Client: The target is a MarR family transcriptional regulator from Eubacteriales: MKNYSSDNIGYLINKASRSLRWQLNKSLEKYNITSTQWSVLKDLNILSEKNRNQEATPAAIANRLNMDRPTMSGVMNRLVKNGWIKTETNPGDKRSQIINLTDKSKDVLFELEALSDEILIQALKEFETEEKEILKGLLIRIIDNLT

The starting design is an antibody Fv: VH: EVQLVQSGAEVKKPGASVKVSCKASGYTFTRNFMYWVRQAPGQGLEWIGEIYLLDGDINFNEKFKSRATLTVDTSTSTAYLELSSLRSEDTAVYYCARRGPGYYWGQGTLVTVSS VL: DIQMTQSPSSLSASVGDRVTITCKASQNILPLLAWFQQKPGKAPKGLIYSADTLQSGVPSRFSGSGSGTDFTLTISSLQPEDFATYYCQQRYDTPHTFGQGTKVEIK

Structure prediction before any mutation:
């Protein structure tokens, strides 16, 4: 059952990724936030952290997240309705909007990011520092080979 | 092991102002809120407002909005509450609190307003 | 403003008792609720955040549950150091209102 020696590396990478996401998704459910909504909130948080709020238009977010425009529109409507984001007219283009996090979102994002860090700590428990560095290096090499 | 350390007790006359400081030790938060809460003698807890440490965005309880000012000095990791036009009913212990995983509170600052 | 109503306002209990305190919000606040403990002359102490998540360093006899409008703090076996006043607070919308408190006294 817990013998993984016969599984290929690709399957193991995917299973580890899904397991980490599963742990986070359970916490997202208690806030009534879908993983797609979470992706939008994280994108906005990254822009805010980098002082790039002017890039927070629906079109730009959809493009960065590789999301089609009808799906983005539905996600945005749900996030506004539930008080996770607010919109304002784009001063540079009055036919588009700038999307901002609400204070409720900033608060919840702080907790969920801390939880995500704790999940990773648990996943890597009893790893030696050298093992963590090797793993990081190997994952980076995989990413580089595919991009 | 102390995380939030507040300034000492104050005695003020009606109409004066008070400025309470809250120094965070061992932490620097840029994506976090600092809360201010007060407790009048024998009473429950009353939320005054909050400041987001990254951009300085402030939300007030409307009751205090005209008299309260929240600021932060990120170089010293210190938040400030200033309350003006003090009245006797402003006599309370004033607390700062921060978000971490959970909530962490300062020790409180007694402000006494008497003539 | 969102009203937070705690029940009971006070209770008397013995060491070892199971104690349950409830907090009711005037509207859906998701799980955006925290519980605090306060002893006389001391600052409040965080116990539970986001309705059911135990804060680090808080004894496991404390637990929280609920979502929406109805929330519960439970102390599974009351200890001498647990005699205090307990507050809930919502952070769904400003002002972030507190319940009126529940005083837990020794019987």
């Amino acid at each position: 059952m817990k013998n993984y020696s016969s599984d290929n590396i690709g399957y193991l990478i995917n299973k580890a990724s899904r397991s980490l996401r599963w742990q986070l998704n359970k916490s997202l459910e208690k806030y009534n936030i879908t993983s797609t909504q979470w992706s939008v909130l994280k994108d906005l948080n990254i822009l805010s952290e980098k002082n790039r709020n002017q890039e927070a238009t629906p079109a730009a977010i959809a493009n960065r997240l590789n999301m089609d425009r009808p799906t983005m529109s539905g996600v945005m409507n749900r996030l506004v309705k539930n008080g996770w984001i607010k919109t304002e007219t784009n001063p540079g283009d009055k036919r588009s909007q700038i999307i901002n996090l609400t204070d409720k979102s900033k608060d919840v994002l702080f907790e969920l990011e801390a939880l995500s860090d704790e999940i990773l700590i648990q996943a890597l428990k009893e790893f030696e520092t050298e093992e963590k560095e090797i793993l990081k290096g190997l994952l980076i090499r995989i990413i580089d080979n595919l991009t | 092991e102390v995380q939030l350390v507040q300034s000492g007790a104050e005695v003020k006359k009606p109409g004066a102002s008070v400025k309470v400081s809250c120094k965070a030790s061992g932490y620097t938060f840029t994506r976090n809120f600092m809360y201010w809460v007060r407790q009048a003698p024998g009473q429950g807890l009353e939320w005054i407002g909050e400041i987001y440490l990254l951009d300085g965005d402030i939300n007030f309880n409307e009751k205090f909005k005209s008299r309260a000012t929240l600021t932060v000095d990120t170089s010293t990791s210190t938040a400030y509450l200033e309350l003006s036009s003090l009245r006797s009913e402003d006599t309370a212990v004033y607390y700062c609190a921060r978000r971490g995983p959970g909530y962490y509170w300062g020790q409180g600052t007694l402000v006494t307003v008497s003539s | 403003d969102i009203q937070m109503t705690q029940s009971p306002s006070s209770l008397s209990a013995s060491v070892g008792d199971r104690v349950t305190i409830t907090c009711k919000a005037s509207q859906n606040i998701l799980p955006l609720l925290a519980w605090f403990q306060q002893k006389p002359g001391k600052a409040p102490k965080g116990l539970i955040y986001s309705a059911d998540t135990l804060q680090s360093g808080v004894p496991s006899r404390f637990s929280g549950s609920g979502s929406g409008t109805d929330f519960t703090l439970t102390i599974s076996s009351l200890q001498p150091e647990d005699f205090a006043t307990y507050y809930c607070q919502q952070r769904y919308d400003t002002p972030h209102t507190f319940g009126q408190g529940t005083k837990v006294e020794i019987k």

How does it sit?

Consultant: Every structure and every effect on binding here is computed, not measured. Numbering runs sequentially along each chain; antibody residues are marked heavy or light, and the rest are the target's.

The Fv centres on the helical stretch from Asp103 to Glu113. Heavy Arg31, heavy Arg99 and light Arg91 pair with target carboxylates, while antibody aspartates meet Lys106 and Lys30. Light CDR1 rests against Tyr31 and Trp84.

Client: What about a trial with lysine in place of heavy Tyr52 and valine in place of heavy Leu54?

Consultant: In CDR2, the tyrosine lies against Lys106, and the leucine grazes Ser48 and Glu49. Predicted affinity falls sharply from the start, and no reliable pose emerges. A lysine facing Lys106 may be repelled, though the edits are not separated.

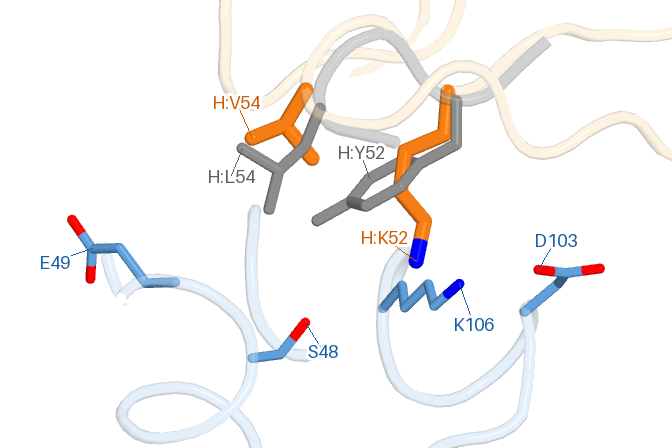
Lysine in place of heavy Tyr52 and valine in place of heavy Leu54, overlaid on the earlier pose near Ser48, Glu49 and Lys106, with old side chains gray, new ones orange and target residues blue. Here and below, any dashes link polar atoms that lie close in one sampled model; the text follows the consensus of the predictions, so the two can differ.

Client: And glycine in place of heavy Arg31, with leucine in place of heavy Tyr52?

Consultant: The CDR1 arginine forms salt bridges with Glu49 and Glu113, and the tyrosine meets Lys106. The modelled interaction gets much weaker, with no dependable placement. Glycine cannot supply the charge and leucine lacks the flat ring, so either could be responsible.

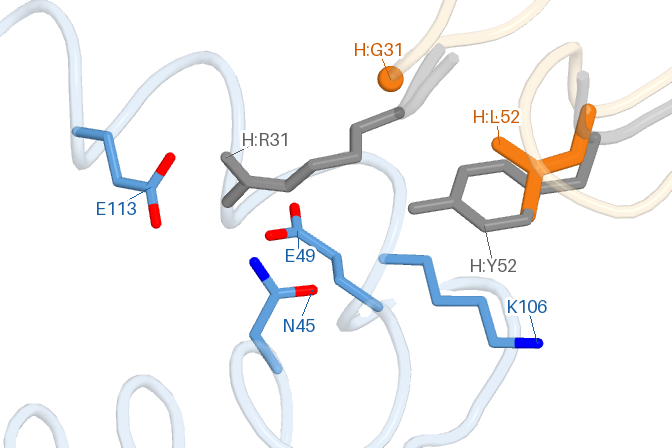
Glycine in place of heavy Arg31 and leucine in place of heavy Tyr52, with Glu49, Lys106 and Glu113.

Client: What does asparagine in place of heavy Arg31 do alone?

Consultant: Replacing that partner of Glu49 and Glu113 is predicted to destabilize the complex. The pose is uncertain, but a short, neutral amide is probably a poor substitute between two carboxylates.

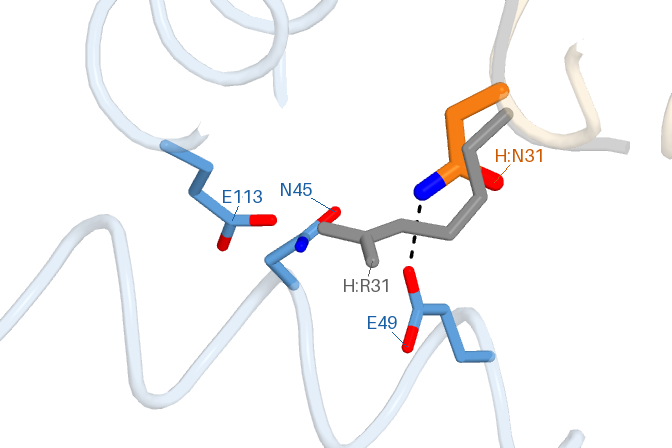
Asparagine in place of heavy Arg31, with Asn45, Glu49 and Glu113.

Client: How about asparagine in place of light Thr53?

Consultant: This CDR2 threonine hydrogen-bonds to Lys30. Predicted affinity rises, and the variant displaces the start as the incumbent, the best design so far. The asparagine only brushes Lys30 and Glu111, so the contacts do not explain the gain.

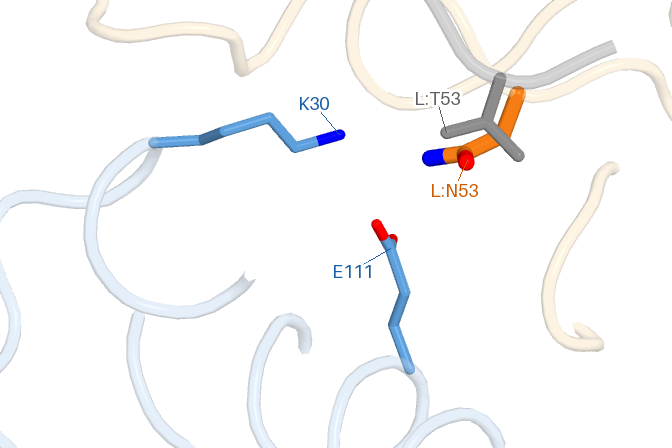
Asparagine in place of light Thr53, with Lys30 and Glu111.

Client: Next, histidine in place of heavy Phe33 and tyrosine in place of light Arg91?

Consultant: The CDR1 phenylalanine covers Asp103, Lys106 and Asp107, and the CDR3 arginine pairs with Asp107. Against the incumbent, the modelled interface deteriorates badly, leaving no trustworthy pose. The smaller, more polar ring or the missing charge might account for it.

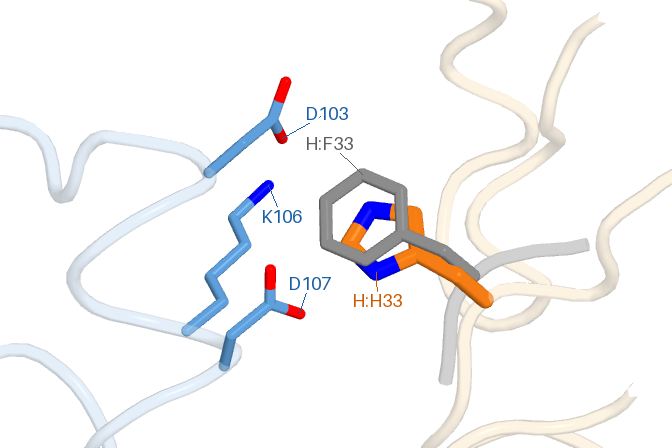
Histidine in place of heavy Phe33, with Asp103, Lys106 and Asp107.

Client: What of lysine in place of light Tyr49 and histidine in place of light Ser50?

Consultant: The framework tyrosine leans on Glu111, and the CDR2 serine hydrogen-bonds to Tyr31 and Glu111. Predicted affinity is about level, so the incumbent stays. The lysine forms a salt bridge with Glu111, while the histidine hydrogen-bonds to Lys30, Tyr31 and Asp107. Heavy Asn32 loses Phe110 and heavy Phe33 loses Asp107, which may offset those gains.

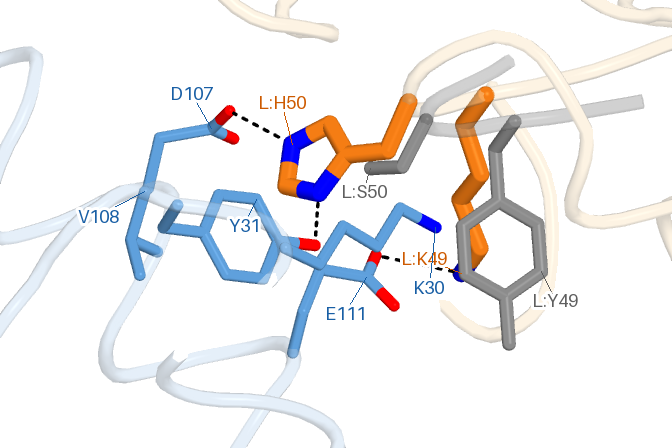
Lysine in place of light Tyr49 and histidine in place of light Ser50, with Lys30, Tyr31, Asp107 and Glu111.

Client: And lysine in place of heavy Arg99, with phenylalanine in place of light Leu30?

Consultant: The CDR3 arginine bridges Asp107 and Glu111, and the CDR1 leucine touches Trp84. The predicted effect is strongly negative, and the Fv finds no convincing position. Lysine keeps the charge but may not span both acids as arginine does; alternatively, phenylalanine may crowd Trp84.

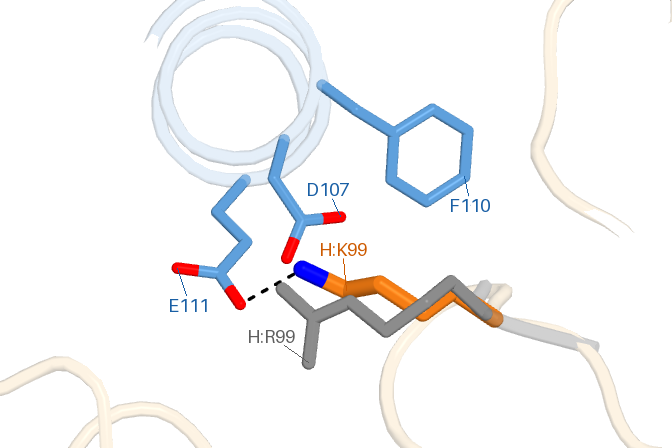
Lysine in place of heavy Arg99, with Asp107, Phe110 and Glu111.

Client: What happens with aspartate in place of heavy Gly100 and proline in place of light Tyr92?

Consultant: Both sit in CDR3 loops, the glycine skimming Phe110 and the tyrosine lying against Lys104. The modelled interaction gets weaker, and the pose is unresolved. Either edit could strain its loop, and aspartate brings negative charge toward an acidic helix.

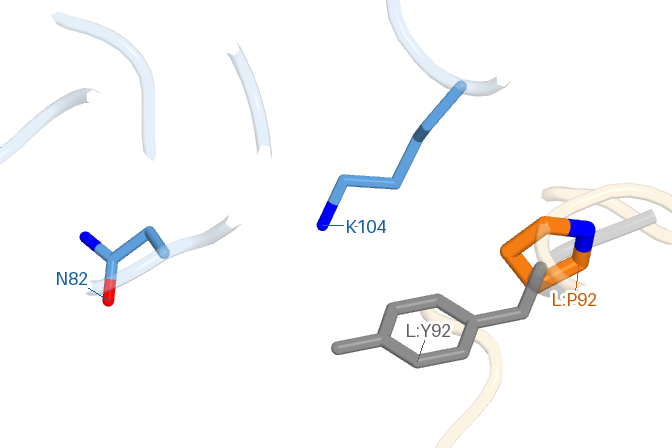
Proline in place of light Tyr92, with Asn82 and Lys104.

Client: How about lysine in place of light Arg91 and aspartate in place of light Tyr92?

Consultant: The arginine pairs with Asp107, and the tyrosine contacts Lys104. The modelled interface improves, and both edits enter the incumbent. The aspartate forms a salt bridge with Lys104, whereas the lysine gives up Asp107. Light His96 takes over from heavy Asn59 in hydrogen-bonding to Asp103. The new charge pair is a plausible cause, though it is not isolated.

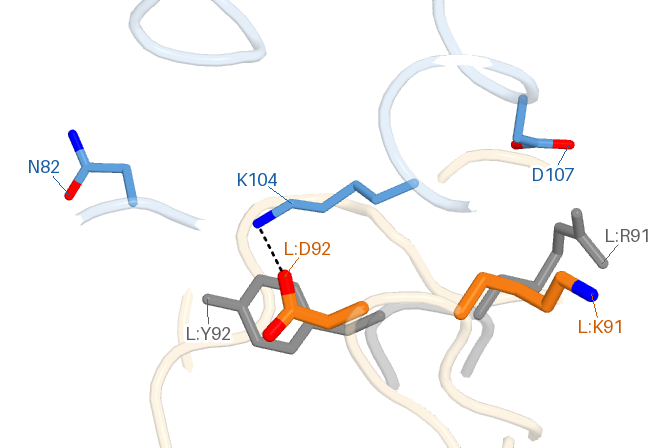
Lysine in place of light Arg91 and aspartate in place of light Tyr92, with Lys104 and Asp107.

Client: Then serine in place of heavy Phe29, with arginine back in place of light Lys91?

Consultant: The CDR1 phenylalanine has no lasting target contact, and the lysine scarcely reaches Lys104. The pair is predicted to stabilize the complex, and both are carried forward. Arginine recovers the Asp107 salt bridge, serine grazes Phe110, and heavy Pro101 settles against Glu111 and Ala114. The restored bridge may help, as may a loop adjustment around the smaller serine.

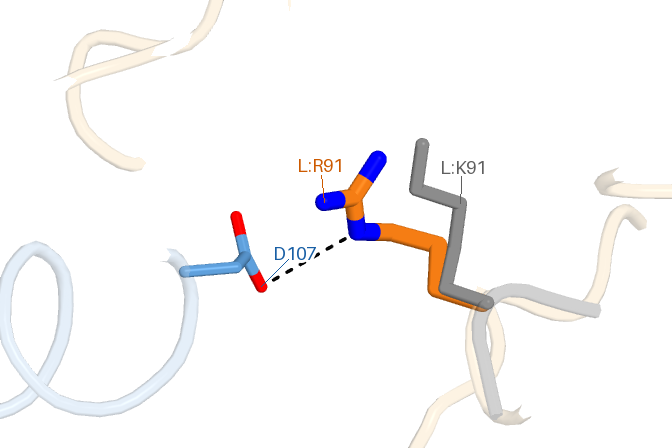
Arginine in place of light Lys91, with Asp107.

Client: What about asparagine in place of both heavy Arg31 and heavy Gly102?

Consultant: The arginine still bridges Glu49 and Glu113, while the CDR3 glycine makes no consistent contact. Predicted affinity falls steeply. Heavy Asn31 touches Glu49 without either salt bridge, and heavy Asn102 stays off the target. Heavy Asn32 and heavy Arg99 also lose Phe110. The missing charge probably matters, and replacing glycine may distort the loop.

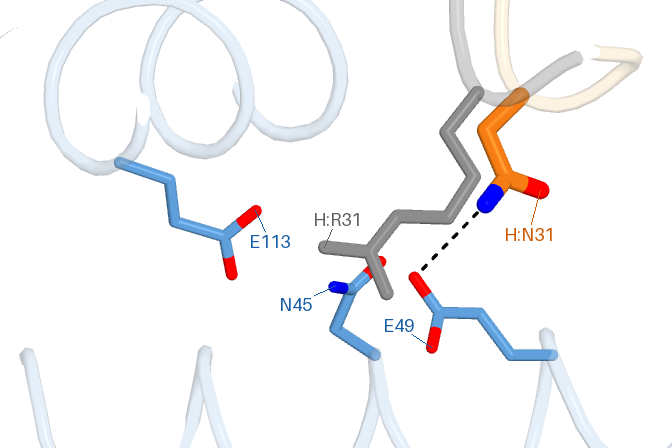
Asparagine in place of heavy Arg31, with Asn45, Glu49 and Glu113.

Client: And aspartate in place of heavy Arg31, alone?

Consultant: The same two salt bridges are at stake, and the predicted effect is negative. Aspartate sits close to Glu49 and Glu113, where repulsion is likely, and heavy Pro101 loses Glu111. Since neutral asparagine also fares worse, this site appears to favor arginine's charge and reach.

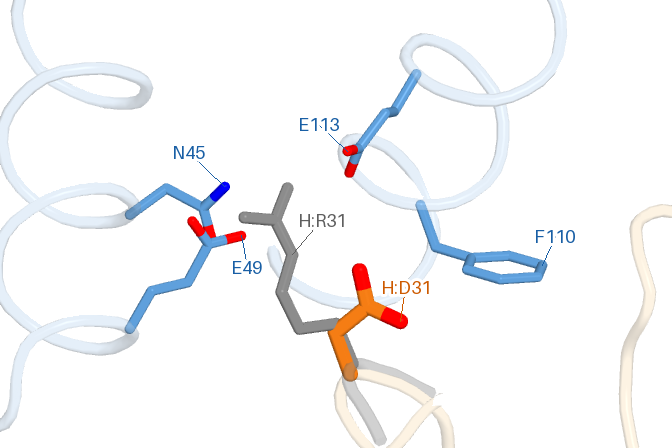
Aspartate in place of heavy Arg31, with Glu49, Phe110 and Glu113.

Client: What of glycine in place of heavy Ser29 and glutamate in place of light Asp92?

Consultant: The serine brushes Phe110, and the aspartate pairs with Lys104. The modelled interaction is essentially unchanged, so the incumbent holds. Glycine makes no stable contact, while glutamate keeps the salt bridge, suggesting that either acid suits Lys104.

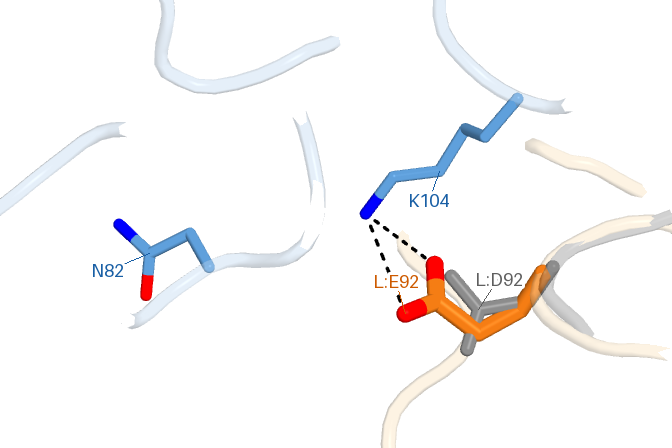
Glutamate in place of light Asp92, with Asn82 and Lys104.

Client: How does glutamate in place of heavy Asp55 fare, with glycine in place of light Asp52?

Consultant: These CDR2 aspartates pair with Lys106 and Lys30, respectively. The edits are predicted to destabilize the complex greatly. Glutamate keeps Lys106 and adds a hydrogen bond to Ser48, but glycine loses Lys30, and contacts around Asp103 rearrange. The lost salt bridge seems the likelier cause, although the longer acid could contribute.

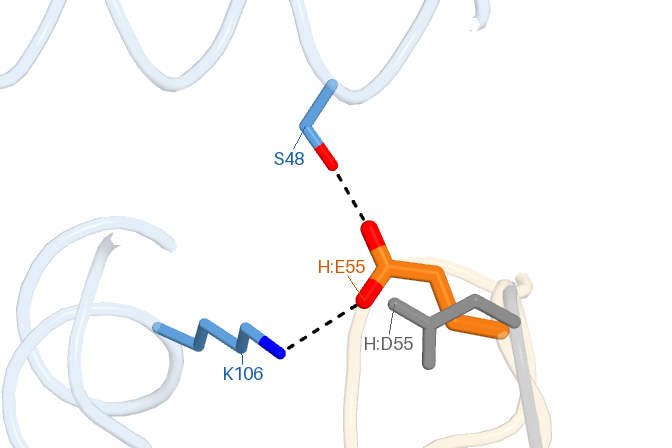
Glutamate in place of heavy Asp55, with Ser48 and Lys106.

Client: And aspartate in place of heavy Asn32, with leucine in place of heavy Phe33?

Consultant: In CDR1, the asparagine rests on Phe110, and the phenylalanine on Asp103 and Lys106. The modelled interface deteriorates severely. Aspartate now hardly reaches Phe110, leucine only skims Asp107, and heavy Arg31 shifts its packing from Glu49 to Phe110. Looser packing along the helix is a likely reason, with neither edit isolated.

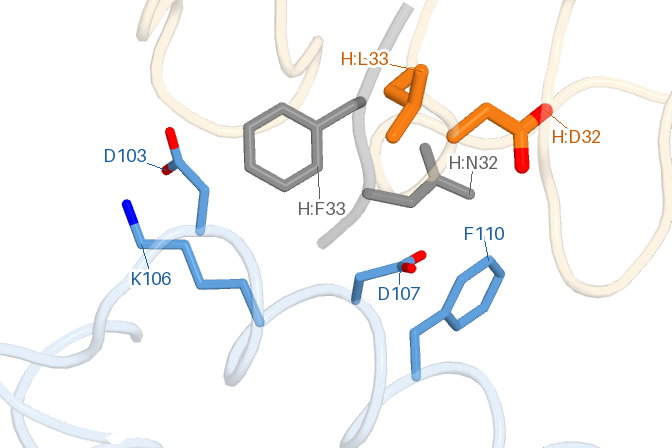
Aspartate in place of heavy Asn32 and leucine in place of heavy Phe33, with Asp103, Lys106, Asp107 and Phe110.

Client: Which design is best overall?

Consultant: It is the incumbent: VH: EVQLVQSGAEVKKPGASVKVSCKASGYTSTRNFMYWVRQAPGQGLEWIGEIYLLDGDINFNEKFKSRATLTVDTSTSTAYLELSSLRSEDTAVYYCARRGPGYYWGQGTLVTVSS VL: DIQMTQSPSSLSASVGDRVTITCKASQNILPLLAWFQQKPGKAPKGLIYSADNLQSGVPSRFSGSGSGTDFTLTISSLQPEDFATYYCQQRDDTPHTFGQGTKVEIK

It carries serine in place of heavy Phe29, asparagine in place of light Thr53 and aspartate in place of light Tyr92. Its predicted affinity is far above the start's, though the modelled interface is only moderately certain.

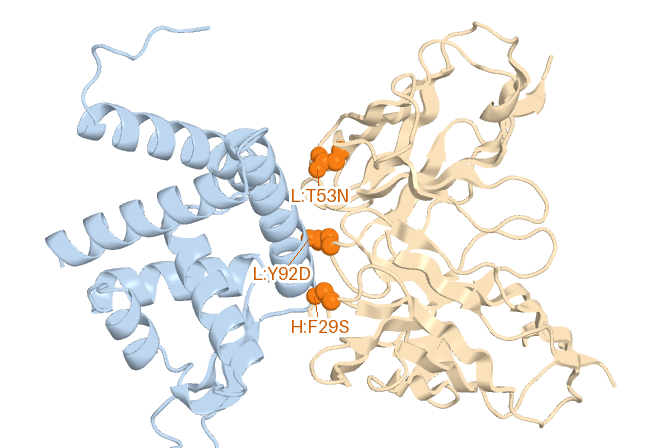
The whole final complex, with the target pale blue, the binder pale orange and side chains that differ from the start as orange spheres.

Client: So what does this target want from a binder?

Consultant: The predictions favor matched charges around a packed centre. They prefer arginines facing the acids: heavy Arg31 at Glu49 and Glu113, heavy Arg99 at Asp107 and Glu111, and light Arg91 at Asp107. Acids suit the target's lysines: light Asp52 at Lys30, heavy Asp55 and heavy Asp57 at Lys106, and aspartate or glutamate at light position 92 for Lys104.

For packing, they favor aromatic heavy Phe33 and heavy Tyr52 against Lys106, neutral heavy Asn32 on Phe110, and light Leu30 by Trp84. Asparagine is preferred to threonine at light position 53, beside Lys30.

They argue against removing or reversing the paired charges, exchanging the arginines for lysine, shrinking those aromatic side chains or replacing the heavy CDR3 glycines. Only heavy position 31 and light position 53 are edited alone, so the other preferences are more tentative.